The target was a DUF493 domain-containing protein from Nevskia.

Target sequence: MNDAAPQPETPAAPAGLVYPCEFPLKVFIRPDEEAAARIAKLAHEQLAVGAVITTSRRLSSTGKYLALTLNFVAEDADHANRVIKAVMADPGVLLAL

Starting minibinder: MEGFTYEEAEEMASEMFATYGGYIVEVIKELGEILEKERDKETDDDYNLLVNVHKILEKRVFL

Predicted starting complex, target first:
Amino acid sequence: MNDAAPQPETPAAPAGLVYPCEFPLKVFIRPDEEAAARIAKLAHEQLAVGAVITTSRRLSSTGKYLALTLNFVAEDADHANRVIKAVMADPGVLLAL
Amino acid sequence: MEGFTYEEAEEMASEMFATYGGYIVEVIKELGEILEKERDKETDDDYNLLVNVHKILEKRVFL
């Protein structure tokens, strides 16, 4: 497997992605209008100045959480993880992946 | 909030599955790592929600 195949170690398979790429970070938070903006800002602070981040949101059917989708260009897995960790530091975040 | 139902965990898992598609295996790994780091919160309703989400994702992808 490792020896002869042209692309046996394609990074996408172990990490799931080929970097740099559009990264669709899903963030689940307690419903709070100010929290959505705060979370987007935390994520954007991990990106280069002038980088684009696209945000969309959806309230869960029971209203108990808000699902945010943050799309940005991740340069590598460590970059994506820095964004995730920055967002997870906010106490209103249930999960960021 | 008092807690989350299994149906709410299923909804969250479905949202993740639809979002990630081919990345879902990596997401499952990362969620497992988060849960391992936060095991001292086992009585927390939010933690238990995420445990159920993780189990649902594993079942849908690997079983």
């Amino acid at each position: 497997m490792n020896d002869a195949a042209p692309q046996p170690e394609t990074p996408a398979a172990p990490a799931g992605l080929v970097y740099p790429c559009e990264f669709p970070l899903k963030v689940f938070i307690r419903p709070d209008e100010e929290a959505a903006a705060r979370i987007a800002k935390l994520a954007h602070e991990q990106l280069a100045v002038g980088a684009v981040i696209t945000t969309s949101r959806r309230l869960s059917s029971t209203g108990k959480y808000l699902a945010l989708t943050l799309n940005f260009v991740a340069e590598d897995a460590d970059h994506a993880n820095r964004v995730i960790k920055a967002v997870m530091a906010d106490p209103g975040v249930l999960l960021a992946l | 909030m008092e807690g989350f139902t299994y149906e709410e965990a299923e909804e969250m898992a479905s949202e993740m599955f639809a979002t990630y598609g081919g990345y879902i295996v990596e997401v499952i790994k990362e969620l497992g790592e988060i849960l391992e780091k936060e095991r001292d919160k086992e009585t927390d309703d939010d933690y238990n929600l995420l445990v159920n989400v993780h189990k649902i994702l594993e079942k849908r992808v690997f079983l």

All complexes here were modeled, so both structures and binding outcomes were predictions rather than measurements.

The first design changed E to Q at position 26 and V to I at position 27, and was computed to be neutral. In helix 2, binder E26 had rested against target A15, while Q26 found no lasting partner. I27 met target L97 just as V27 had. The A15 contact therefore seemed dispensable, and the starting sequence remained the baseline.

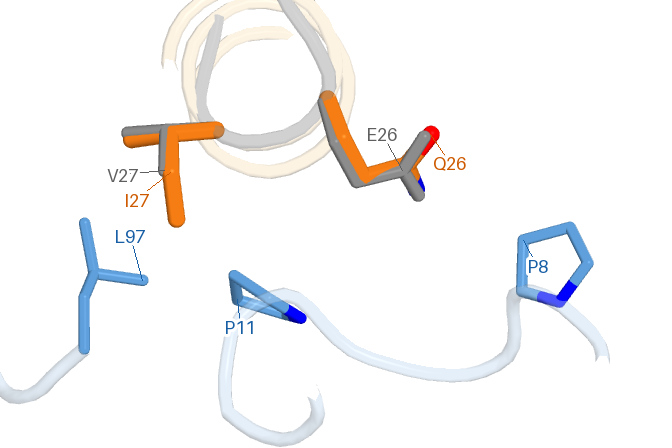
E to Q at position 26 and V to I at position 27, with old side chains in gray, new ones in orange, and target P8, P11 and L97 in blue. In every panel, a dashed line is a polar contact in that particular model; the discussion ignores those that don't recur across predictions.

Changing M to Y at position 1 was predicted to be harmless but no help. Neither side chain held on to the target from the N-terminal loop. Some contacts lapsed elsewhere, including the hydrogen bond from binder T19 to target K26, at no apparent cost.

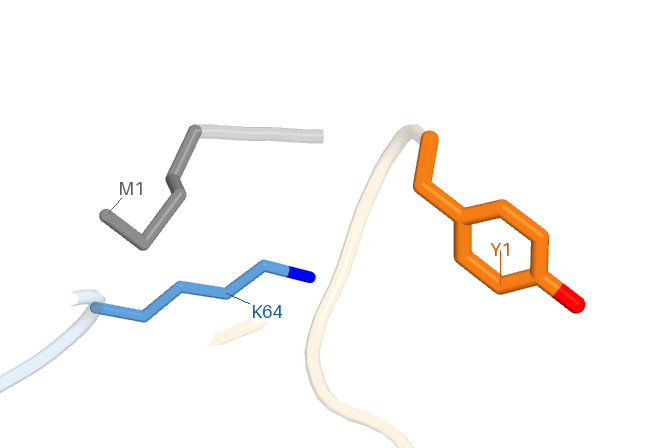
M to Y at position 1, with target K64.

The mutation M to E at position 12 was strongly disfavored by the calculation. From helix 1, binder M12 had lain against target F28 and Y65, with its backbone hydrogen-bonded to Y65. The variant could not be placed reliably, probably because a carboxylate pays heavily for shedding water against an aromatic patch that suits a flexible, nonpolar methionine.

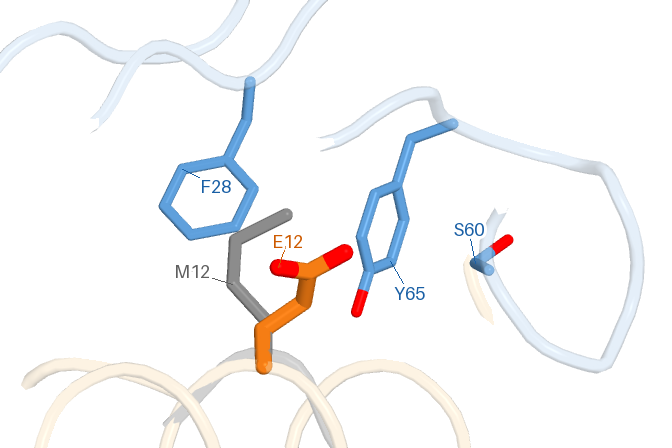
M to E at position 12, overlaid on the baseline pose, with target F28, S60 and Y65.

A design with E to D at position 26 ran level with the baseline in silico. The shorter acid gave up target A15, as glutamine had, reinforcing the impression that this position contributed little.

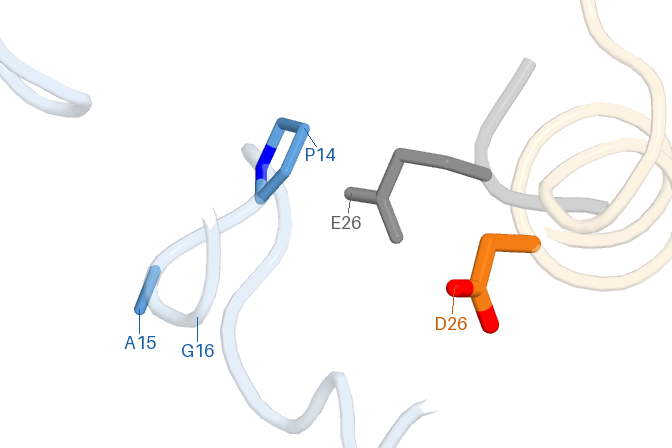
E to D at position 26, with target P14, A15 and G16.

Combining E to D at position 15 with L to A at position 31 was predicted to destabilize the complex severely. Binder E15 had formed salt bridges with target K26 and R58 while lying along F28 and A67, and binder L31 had touched target L95. No trustworthy pose emerged afterward. Aspartate may have been too short to reach both basic residues, and alanine may have left a hydrophobic gap, but the two effects could not be separated.

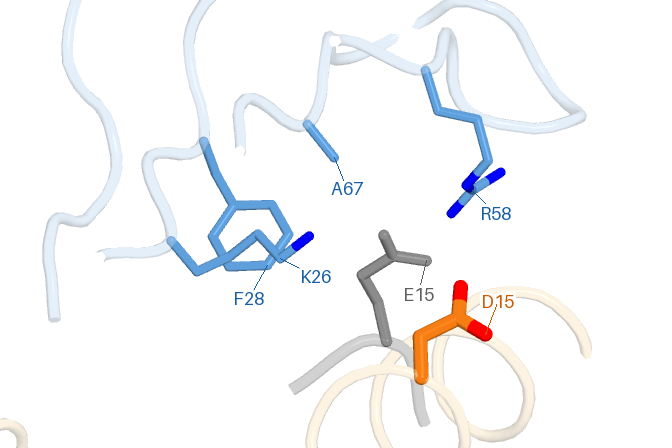
E to D at position 15, overlaid on the baseline pose, with target K26, F28, R58 and A67.

With T to R at position 19, the design underperformed badly in silico. Binder T19 had sat against target K26 and hydrogen-bonded to it, whereas the arginine variant had no well-defined binding mode. That bond had lapsed harmlessly in other designs, so the likelier problem was a bulky positive side chain beside the target's lysine.

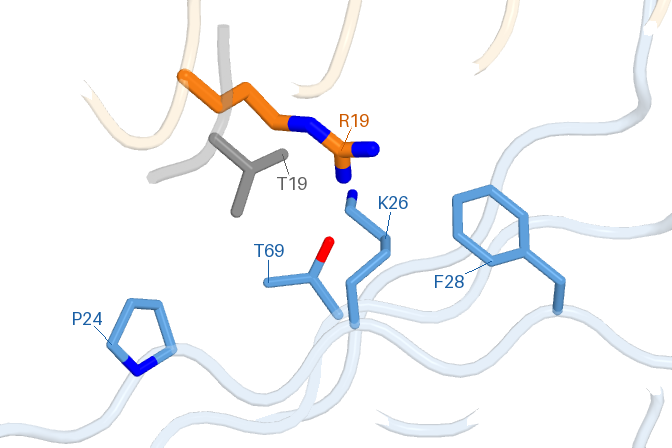
T to R at position 19, overlaid on the baseline pose, with target P24, K26, F28 and T69.

The pairing of M to I at position 12 and L to T at position 31 was computed to be highly unfavorable. The original residues had covered target F28, Y65 and L95, and the variant's placement was uncertain. Isoleucine is nonpolar but branches near the backbone and lacks methionine's reach, while threonine is smaller and more polar than leucine. Either could have spoiled the fit.

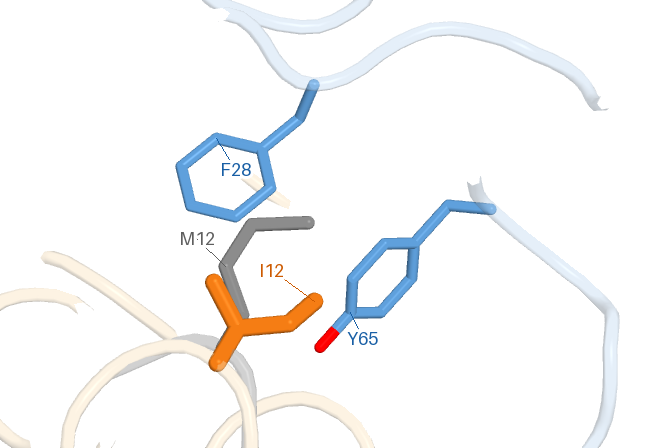
M to I at position 12, overlaid on the baseline pose, with target F28 and Y65.

In helix 3, D to Y at position 46 and L to M at position 50 together left the prediction about unchanged. Binder Y46 stayed against target L94 but lost the aspartate's salt bridge to target R30, and M50 took over the leucine's contact with target L95. This region appeared tolerant, though the mutations were not kept.

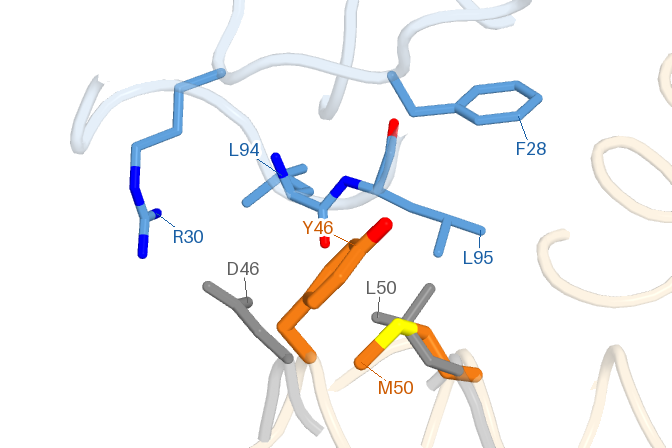
D to Y at position 46 and L to M at position 50, with target F28, R30, L94 and L95.

A design with G to P at position 3 and Y to R at position 23 was favored by the calculation. Binder P3 preserved glycine's backbone hydrogen bond to target K64, perhaps from a stiffer loop. In helix 2, Y23 had only grazed target L17 and P24, whereas R23 settled against L17, plausibly through the aliphatic part of its side chain. Either mutation could have been responsible, and both entered the baseline.

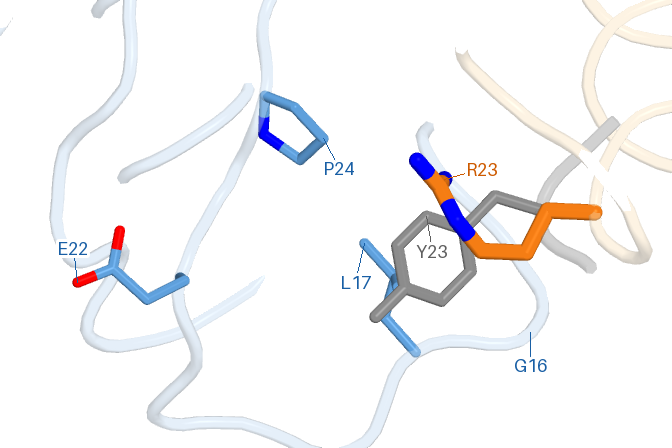
Y to R at position 23, with target G16, L17, E22 and P24.

Changing E to Q at position 11 and E to W at position 30 was computed to make no real difference. Binder E11 had engaged target S60 and S61 and formed a salt bridge with R58, but neutral Q11 kept only a hydrogen bond to S61. Binder W30 leaned on target L97, which E30 had scarcely reached. A nonpolar gain may have offset a polar loss, and the baseline stood.

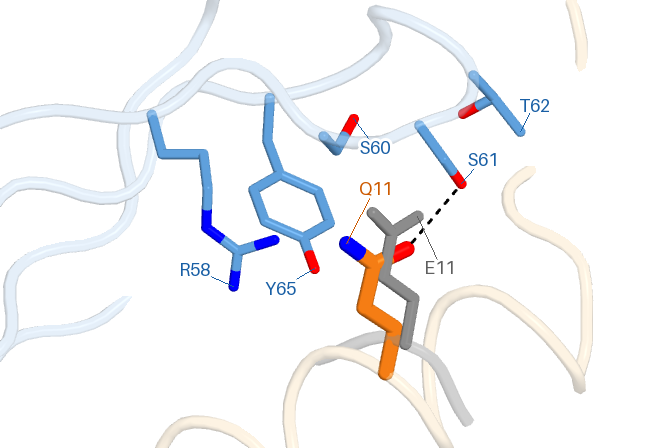
E to Q at position 11, with target R58, S60, S61, T62 and Y65.

The combination of M to L at position 16 and Y to H at position 20 was predicted to be harmful. Binder M16 had contacted target F28 and L95, while binder Y20 had lain against target K26 and L97 and hydrogen-bonded to the L97 backbone. Shorter side chains might have loosened this packing, but the model was too uncertain to show new contacts.

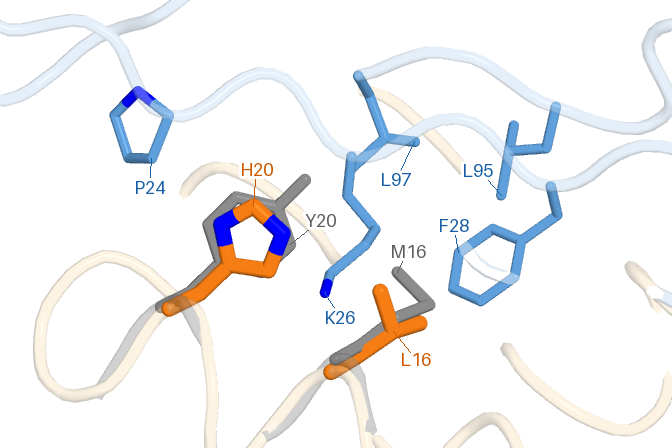
M to L at position 16 and Y to H at position 20, overlaid on the baseline pose, with target P24, K26, F28, L95 and L97.

A design carrying M to F at position 12 and L to V at position 31 underperformed the baseline in silico. Binder F12 still met target F28 and Y65, but V31 fell short of target L95, and contacts with target S60 and A15 disappeared elsewhere. The cost could have come from the shorter valine, from accommodating a rigid ring, or from both.

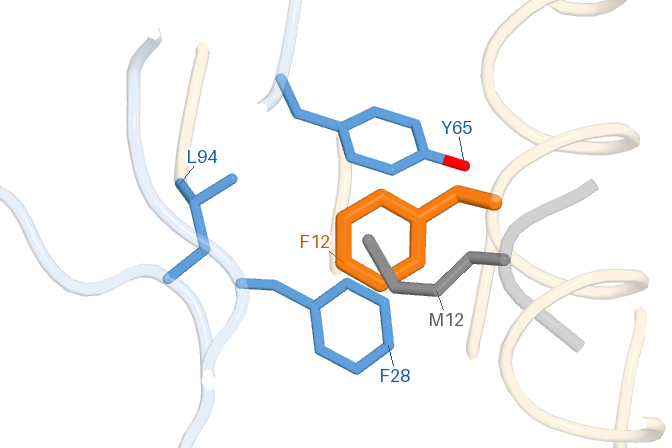
M to F at position 12, with target F28, Y65 and L94.

Pairing M to F at position 12 with M to Y at position 16 was disfavored by the calculation. The two methionines had shared target F28, and their replacement left no dependable pose. Two rigid aromatics a helical turn apart may have crowded that surface.

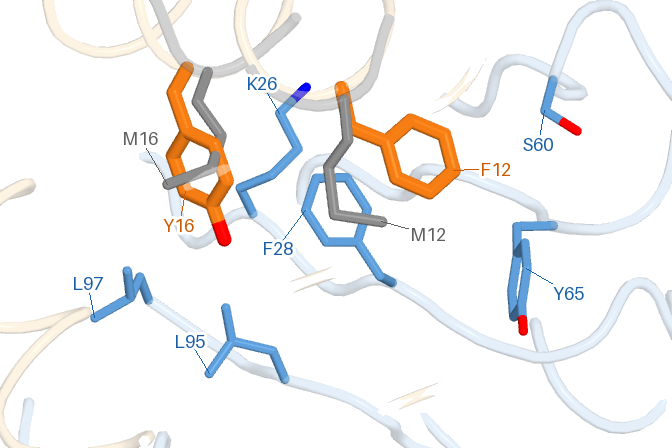
M to F at position 12 and M to Y at position 16, with target K26, F28, S60, Y65, L95 and L97.

Together, E to D at position 8 and D to T at position 46 were predicted to stabilize the complex. Binder D8 retained the hydrogen bond to target T62 and the salt bridge to K64, with less packing than E8. Binder T46 stayed on target L94 but gave up the salt bridge to R30. The contacts did not explain the gain, although a shorter acid may lose less freedom on binding. Both mutations were carried forward.

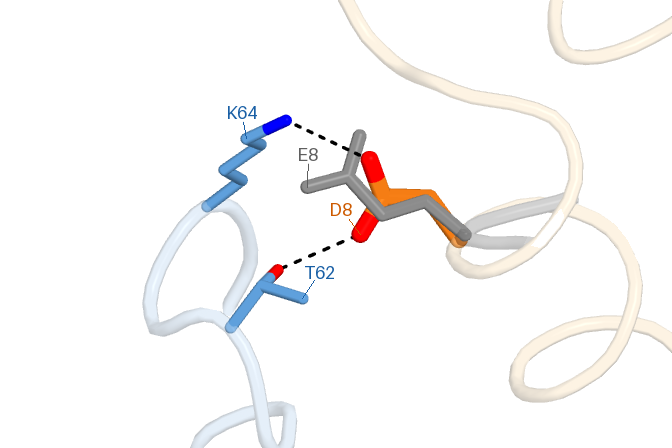
E to D at position 8, with target T62 and K64.

On this baseline, M to L at position 16 and Y to H at position 20 were computed to be favorable. Binder L16 kept target F28 and exchanged L95 and L97 for K26. Binder H20 preserved the hydrogen bond to the target's L97 backbone without tyrosine's packing. The same pair had been disfavored before D8 and T46 were present, suggesting a dependence on background that the contacts did not account for. The pair joined the baseline.

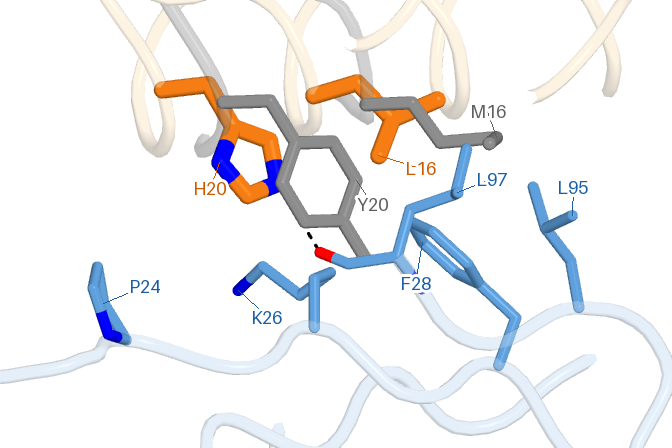
M to L at position 16 and Y to H at position 20, with target P24, K26, F28, L95 and L97.

The mutation M to Q at position 1 outperformed the baseline in silico. Binder M1 had only brushed target R30, and Q1 made no persistent contact, but binder F4 regained a contact with R30 that the preceding design had lost. The benefit was presumably indirect, and the mutation was kept.

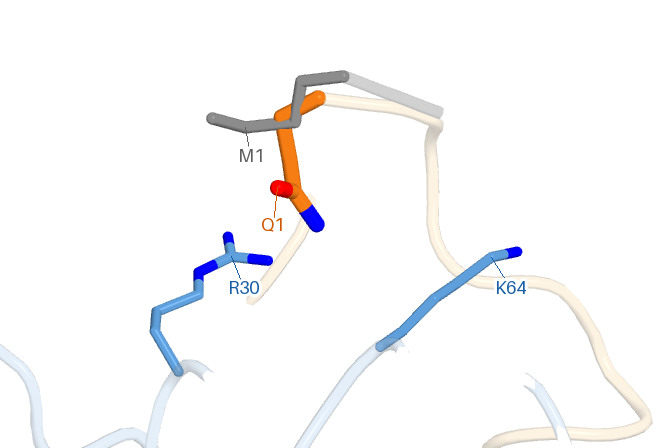
M to Q at position 1, with target R30 and K64.

That design was the best overall, with a confidently modeled interface, and the calculation favored it far above the start. It carried Q1, P3, D8, L16, H20, R23 and T46.

Final sequence: QEPFTYEDAEEMASELFATHGGRIVEVIKELGEILEKERDKETDDTYNLLVNVHKILEKRVFL

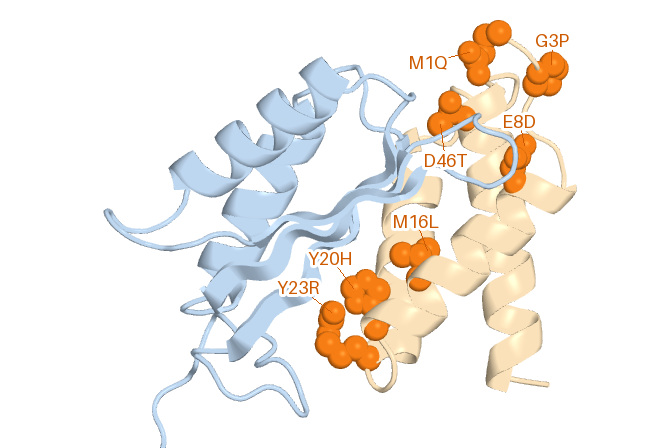
The whole final complex, with the target in pale blue, the binder in pale orange, and side chains that differ from the start as orange spheres.

Against this target, the predictions favored a binder whose first helix laid nonpolar side chains over the aromatic patch and acids beside the basic residues. Flexible M12 covered target F28 and Y65, with leucine or methionine at position 16, depending on background. Binder E15 bridged target K26 and R58, binder E11 engaged target R58 and S61, and an acid at position 8 held target T62 and K64. A small, uncharged residue suited position 19, and a hydrogen-bonding ring at position 20 reached the target's L97 backbone.

Around that center, the favored design placed P3 and F4 by target K64, R23 against target L17, and T46 by target R30 and L94. Nonpolar residues at positions 27, 31, 34 and 50 covered target L95 and L97, while position 26 tolerated conservative changes. The calculations argued most directly against an acid at position 12 and arginine at position 19. On the weaker evidence of paired mutations, they also disfavored shortening binder E15 or L31, a branched or aromatic residue at position 12, and tyrosine at position 16.